# Mutations in a minibinder against a methyltransferase DNA-binding domain protein

The target is the methylated-DNA-[protein]-cysteine S-methyltransferase DNA binding domain-containing protein from Planctomycetota.

Target sequence, which may be one domain of the protein: MASTRAAEVAEVLWELKRAGKVATYTAIARRAGFSAGANGRAMKACLKTIRRDWPHLQWWRAISDDKTVKAGGEQEGHLKEIGIEPSGDPQDGRASLIVEDEAVMNWEAAEETEAAELG

Starting binder, 90 residues: QRLISRERFERYFELFLRYVDIYHRRMVERGFLREGDLRRYSREERRRFFERLAEANRDELERGGGEVAVQDFAFAFLLFIRRLRERAEQ

Predicted starting complex, target first:
Amino acid sequence: MASTRAAEVAEVLWELKRAGKVATYTAIARRAGFSAGANGRAMKACLKTIRRDWPHLQWWRAISDDKTVKAGGEQEGHLKEIGIEPSGDPQDGRASLIVEDEAVMNWEAAEETEAAELG
Amino acid sequence: QRLISRERFERYFELFLRYVDIYHRRMVERGFLREGDLRRYSREERRRFFERLAEANRDELERGGGEVAVQDFAFAFLLFIRRLRERAEQ
Repeated sequence: MASTRAAEVAEVLWELKRAGKVATYTAIARRAGFSAGANGRAMKACLKTIRRDWPHLQWWRAISDDKTVKAGGEQEGHLKEIGIEPSGDPQDGRASLIVEDEAVMNWEAAEETEAAELG
Repeated sequence: QRLISRERFERYFELFLRYVDIYHRRMVERGFLREGDLRRYSREERRRFFERLAEANRDELERGGGEVAVQDFAFAFLLFIRRLRERAEQ
């Protein structure tokens, strides 16, 4: 049940990595066939499993719907490396992210590129 | 651009096979794949898949962290297997 969702999310994270993009919990859950629920609790459980079972996947490409991260945390560091910067001072230990439209996943465009590469 | 030597390619292919086995087991434990799904693919078929990904992602293999790229290729191979099985069941 929860483990099946985690594998579906892992596939979406793999797609995000290949595209070099990020996506919100709601968008990822919708792609994976479920609802993230309030505060993304189902997604957070999936990400915990993924970090344990498939640590090479870039779990940090999944961002909360409010586009915040733990200030000074591991995810913030990874996002900075790909050009997604925090803005302003942290609120309650969380930093807001500046997420440009170009950084957000577009599955239609990615599927067209993948099909062309794989033939 | 750097070219991957024959020896380095074979080393990465062997590593790919190890991660395919590891990740296959984890996916079977999670109900994502069946134990028999991987057995349908010969070593040569797995090599062809690895070769296509390695060629398409040559720069990633050549940079520091080539092992991470190989892990991604192993994961991608198992996703491919799952997608084919799902299509056959539709």

None of these binders has been made or assayed; all structures and effects on binding are predictions.

## 1. A74L

Ala74, in helix 4 of the binder, has no steady contact with the target. With A74L, the design scores below its parent, the starting binder, and is set aside. The variant has no reliably modelled binding pose. No lost contact explains this, although the larger leucine may disturb the binder's own packing.

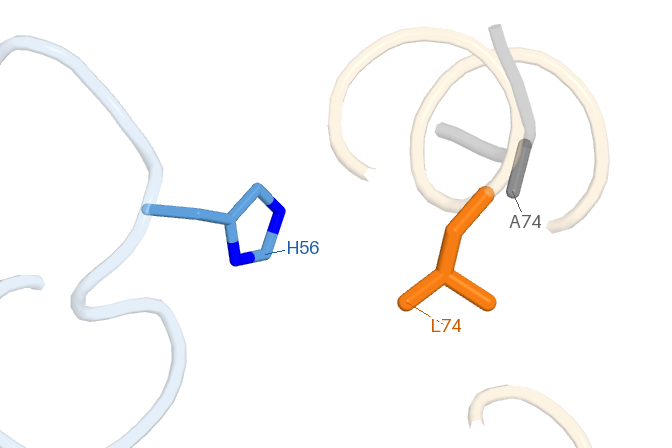
A74L near target His56, with the old side chain in gray, the new one in orange and target residues in blue. Dashes in these pictures mark polar contacts in a single prediction; the text follows the consensus of the predictions, so the two can differ.

## 2. E29R

Binder Glu29 lies in helix 1 and does not consistently touch the target. E29R gives a predicted gain, and the variant becomes the parent. Arg29 forms a salt bridge with target Asp53, so the likely benefit is a positive charge in place of a negative one near this acidic residue.

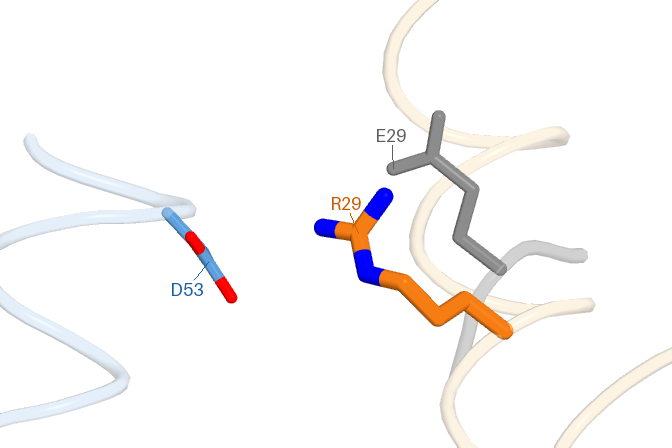
E29R shown with target Asp53.

## 3. Y23F and F75R

Binder Tyr23, in helix 1, lies against target Trp54 and His56 and hydrogen-bonds to the histidine. Phe75, in helix 4, contacts target Ala10, Glu11, Trp14, Trp54, His56 and Leu57. With Y23F and F75R together, predicted affinity is far lower, and the parent stays.

The binder can no longer be placed with confidence. Putting a charge into the largely nonpolar site of Phe75 is a plausible cause, but this step does not separate the mutations.

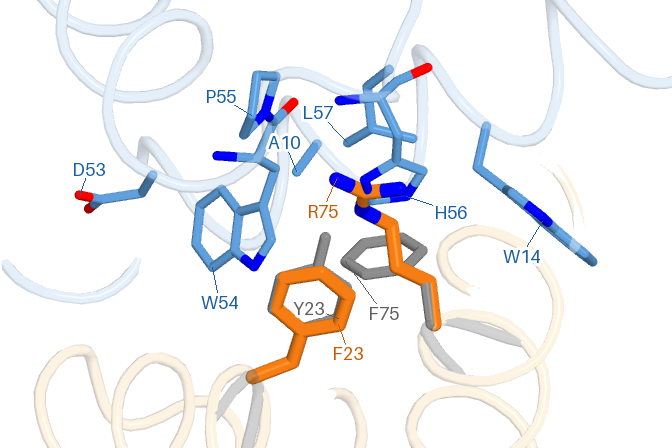
F75R and Y23F laid onto the parent's pose, with target residues including Trp14, Trp54, His56 and Leu57.

## 4. D72Q

In helix 4, binder Asp72 forms a salt bridge with target Lys17, hydrogen-bonds to Trp14 and touches His56. D72Q scores far below the parent and is dropped. Its pose is uncertain. Glutamine is longer and neutral, so it probably cannot replace a short carboxylate beside the lysine.

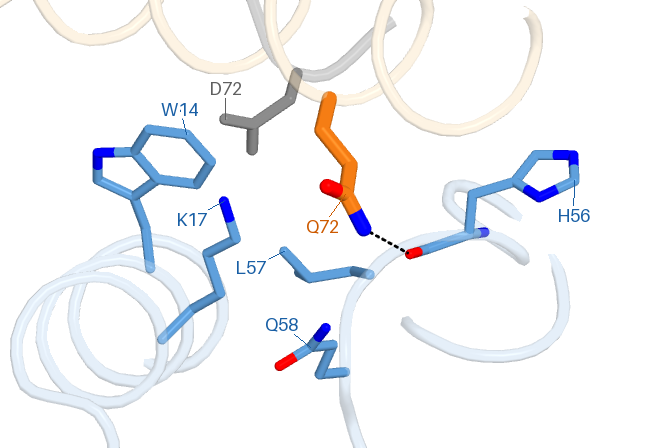
D72Q with target residues including Trp14, Lys17 and His56.

## 5. R83A

Binder Arg83, further along helix 4, forms salt bridges with target Glu11 and Glu15. R83A brings a large predicted loss and is not kept. No dependable pose emerges. Alanine has neither the charge nor the reach to meet these glutamates, which suggests that the pairing anchors this end of the helix.

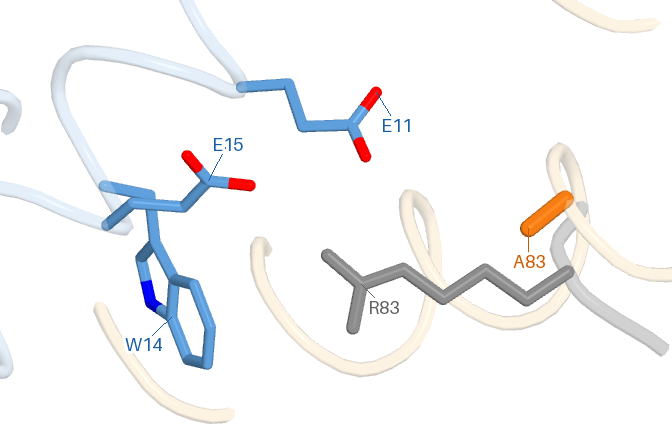
R83A with target Glu11, Trp14 and Glu15.

## 6. A76L

Binder Ala76, in helix 4, rests against target Trp14. Predicted affinity is much lower with A76L, so alanine stays. The model finds no convincing arrangement for the complex. A methyl group probably lets the helix approach the indole ring closely, whereas leucine would hold it away.

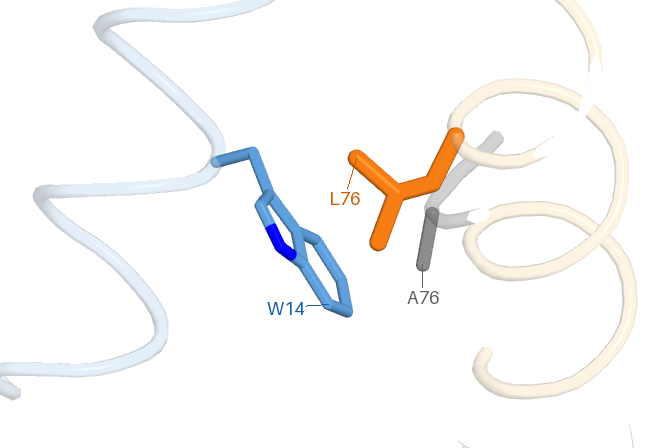
A76L beside target Trp14.

## 7. Y23F

This step applies Y23F alone to the binder tyrosine that contacts target Trp54 and hydrogen-bonds to His56. The variant scores above the parent and replaces it.

Phe23 still lies against both target rings but lacks the hydrogen bond, and binder Asp72 loses its contact with His56. The hydroxyl appears dispensable, perhaps because its bond does not repay the cost of shedding water. This result also points to F75R as the source of the loss in step 3.

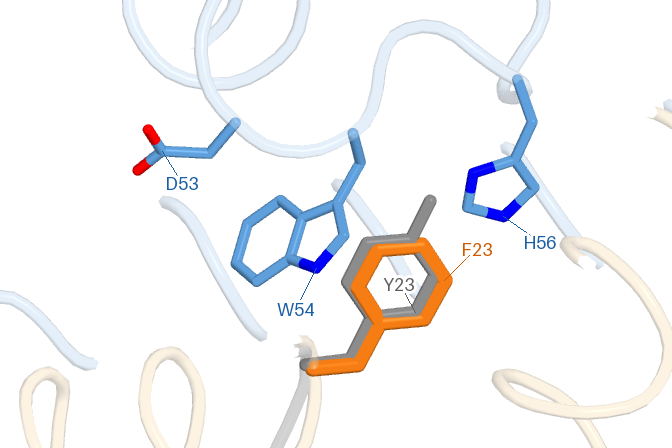
Y23F with target Asp53, Trp54 and His56.

## 8. F32L, V68A and F75V

Phe32, in a binder loop, contacts target Ala7, Glu8 and Glu11. In helix 4, Val68 has no steady target contact, while Phe75 occupies the site around target Trp14, Trp54 and Leu57. Combining F32L, V68A and F75V causes a large predicted loss, and the parent is retained.

The resulting pose is unreliable. Replacing both aromatic rings with smaller groups probably leaves the interface underfilled, though no single mutation can be blamed.

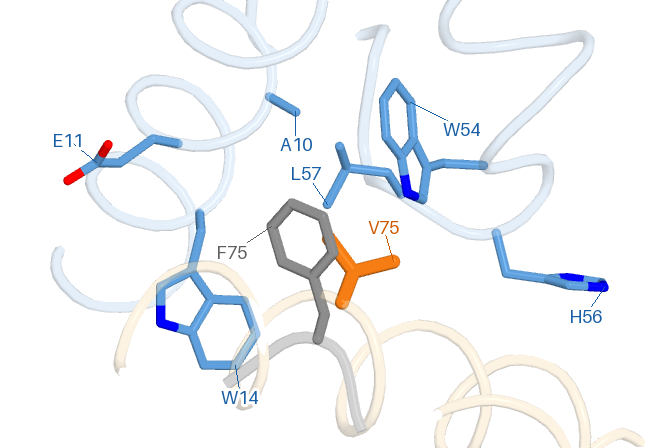
F75V with target Ala10, Glu11, Trp14, Trp54, His56 and Leu57.

## 9. V68E

V68E places an acid at binder position 68 in helix 4, where valine makes no regular contact with the target. The design scores well below the parent and is discarded. Glu68 does reach target Lys17 and forms a salt bridge, while binder Arg30 loses its contact with target Ser3. These changes do not readily explain so large a drop, and they show that a new salt bridge need not improve a design.

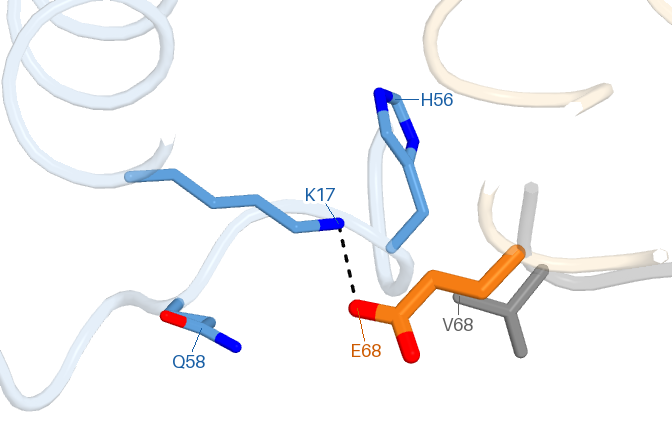
V68E with target Lys17, His56 and Gln58.

## 10. F23Q, R26F and R30E

These mutations all fall in binder helix 1. Phe23 contacts target Trp54 and His56, and Arg26 lies against target Asp53 and hydrogen-bonds to its backbone. Arg30 touches target Ser3 and pairs with Asp53, but also sits near the like charge of Arg52. With F23Q, R26F and R30E, predicted affinity is higher, and all are carried forward.

Gln23 retains the contact with target Trp54, Phe26 lies against Asp53 and Trp54, and Glu30 touches Ala7. Binder Arg29 pairs with target Asp53, though it is now close to Arg52. Binder Asp72 regains target His56, and Arg82 loses its salt bridge to target Glu11. Aromatic packing at position 26 and less crowding of positive charge may both help, but their contributions are not isolated.

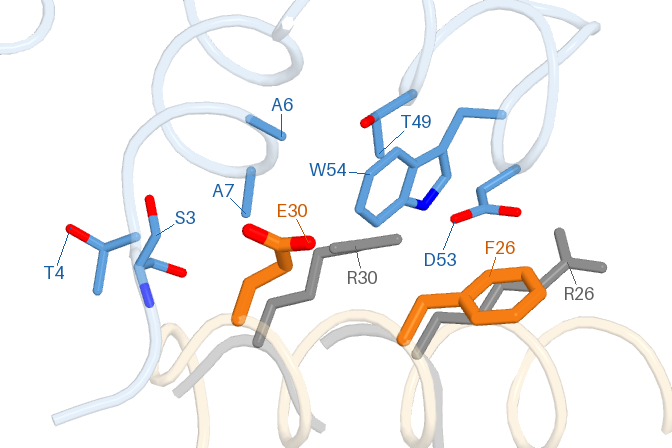
R30E and R26F with target residues including Ser3, Ala7, Asp53 and Trp54.

## 11. E30Y

Binder Glu30, in helix 1, touches target Ala7. E30Y produces a large predicted loss, leaving the parent unchanged. The variant has no well-defined pose. Arginine and glutamate both allow one here, so the rigid bulk of the ring may be a greater problem than the loss of negative charge.

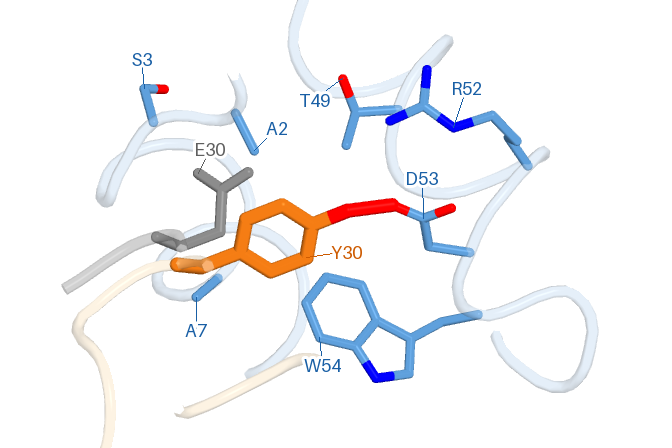
E30Y with target residues including Ser3, Ala7, Arg52 and Asp53.

## 12. A74L

A74L is now made in the current parent, where Ala74 of helix 4 still lacks a steady target contact. It scores far below that parent and is rejected. As in step 1, the pose is uncertain and the contacts offer no explanation. A loss in both backgrounds suggests that the binder's own structure needs a small residue here.

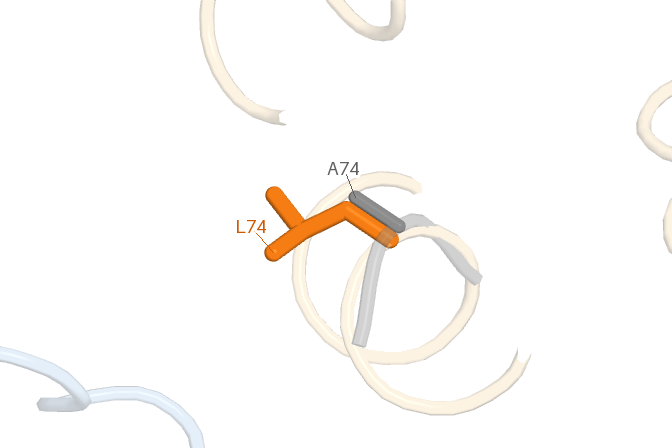
A74L laid onto the parent's pose, with no target residue close enough to be drawn.

## 13. F32M and F75A

The binder's loop residue Phe32 covers target Ala7, Glu8 and Glu11, and Phe75 of helix 4 sits among target side chains including Trp14, Trp54 and Leu57. Predicted affinity is far lower with F32M and F75A, and neither is kept.

No trustworthy pose is obtained. Alanine would leave most of the Phe75 site empty, and methionine lacks the flat face of Phe32. Either could contribute to the loss.

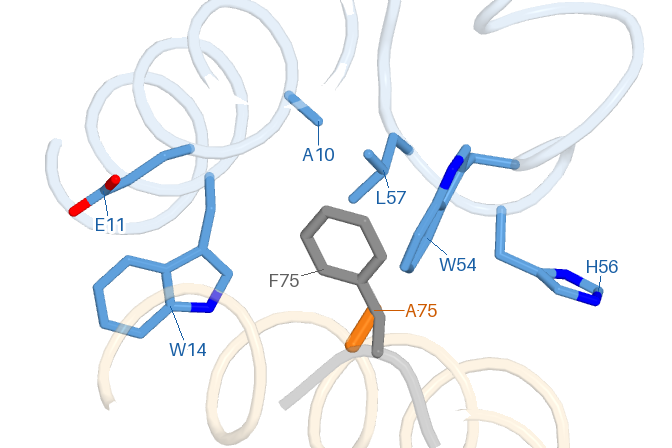
F75A with target Ala10, Glu11, Trp14, Trp54, His56 and Leu57.

## 14. E30D and V68E

Binder Glu30, in helix 1, contacts target Ala7, while Val68, in helix 4, only grazes target His56. E30D and V68E together yield a predicted gain, and this variant becomes the parent.

Asp30 touches target Thr4 and Ala7 and hydrogen-bonds to the Ala7 backbone. Glu68 forms a salt bridge with target Lys17 and lies against His56, which binder Asp72 no longer touches. The shorter acid at position 30 may be better placed to meet the backbone. Because V68E alone gave a large predicted loss in step 9, either its effect depends on the background or E30D outweighs it.

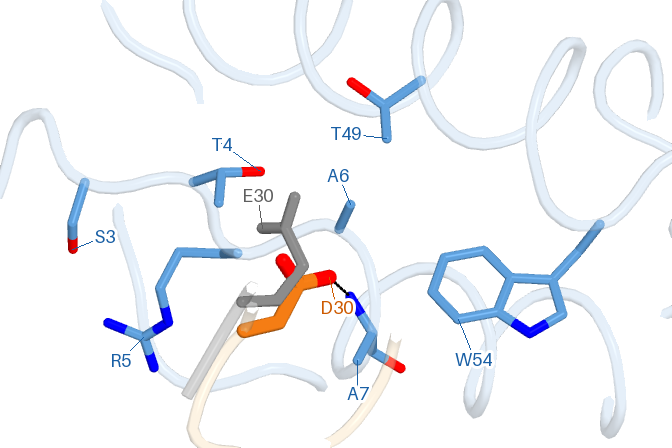
E30D with target residues including Thr4, Ala6 and Ala7.

## 15. F26L, F32N and Q71R

Binder Phe26, in helix 1, contacts target Asp53 and Trp54. Loop residue Phe32 contacts target Ala7, Glu8 and Glu11, and Gln71, in helix 4, touches target His56. The variant with F26L, F32N and Q71R scores far below the parent and is not adopted.

Its placement on the target is unresolved. Lost aromatic surface is a likely factor, but the new charge near target His56 could also matter.

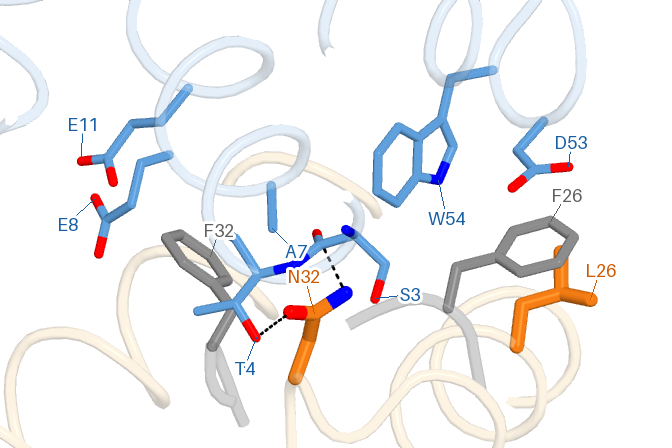
F32N and F26L with target residues including Ala7, Glu8, Glu11, Asp53 and Trp54.

## 16. F32Y

F32Y adds a hydroxyl to the binder loop residue that rests on target Ala7, Glu8 and Glu11. Predicted affinity is essentially unchanged, and the parent stays. Tyr32 preserves these contacts and adds a hydrogen bond to Glu11. The ring probably supplies the useful interaction, with the new bond adding little over one to water.

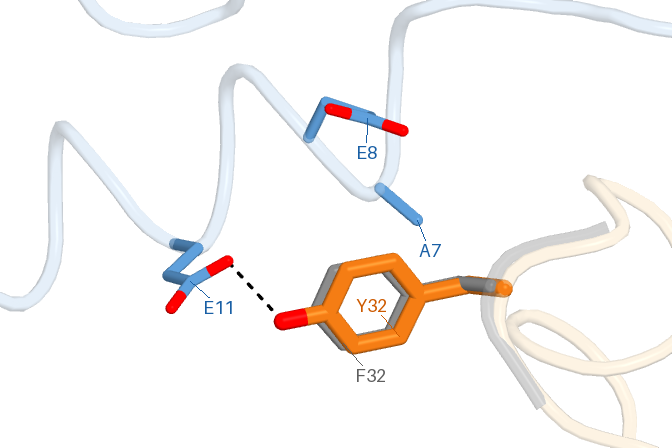
F32Y with target Ala7, Glu8 and Glu11.

## Final design

The best design comes from step 14 and carries Y23Q, R26F, E29R, R30D and V68E. It scores far above the starting binder, and its interface is predicted with confidence.

Final binder: QRLISRERFERYFELFLRYVDIQHRFMVRDGFLREGDLRRYSREERRRFFERLAEANRDELERGGGEEAVQDFAFAFLLFIRRLRERAEQ

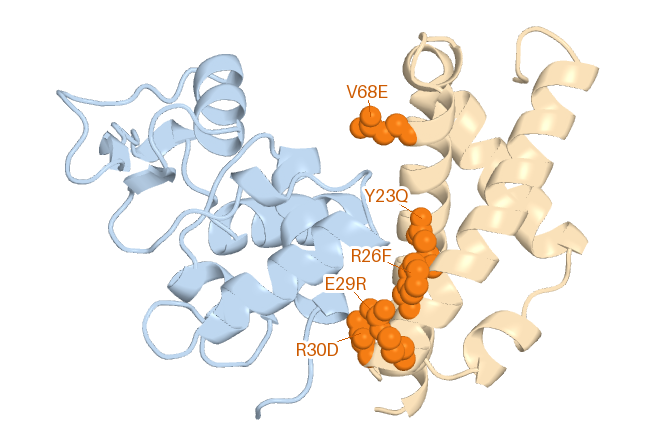
The final complex, with the target in pale blue, the binder in pale orange and side chains that differ from the start as orange spheres.

## What the predictions favor

The predictions favor a nonpolar core on binder helix 4. Phe75 fills the site formed by target Ala10, Glu11, Trp14, Trp54, His56 and Leu57, while Ala76 and Leu79 lie against Trp14. Every variant replacing Phe75 shows a large predicted loss, although each carries other mutations. Leucine is disfavored at position 76, and also at position 74, which has no steady target contact.

Complementary charges flank this core. Binder Asp72 pairs with target Lys17, and Arg83 with target Glu11 and Glu15; the neutral replacement tried at each is strongly disfavored. Binder Glu68 also meets Lys17, but its own value is uncertain.

On helix 1 and the following loop, the predictions favor Arg29 opposite target Asp53 and an aromatic ring at position 32, either phenylalanine or tyrosine. Phe26 against target Trp54 and Asp30 at the backbone of target Ala7 are supported as parts of combined mutations. Position 23 contacts Trp54 without needing a tyrosine hydroxyl, and tyrosine is best avoided at position 30. Overall, the predictions favor keeping the aromatic packing and the anchoring charges, with side chains sized to their sites, over simply adding polar bonds.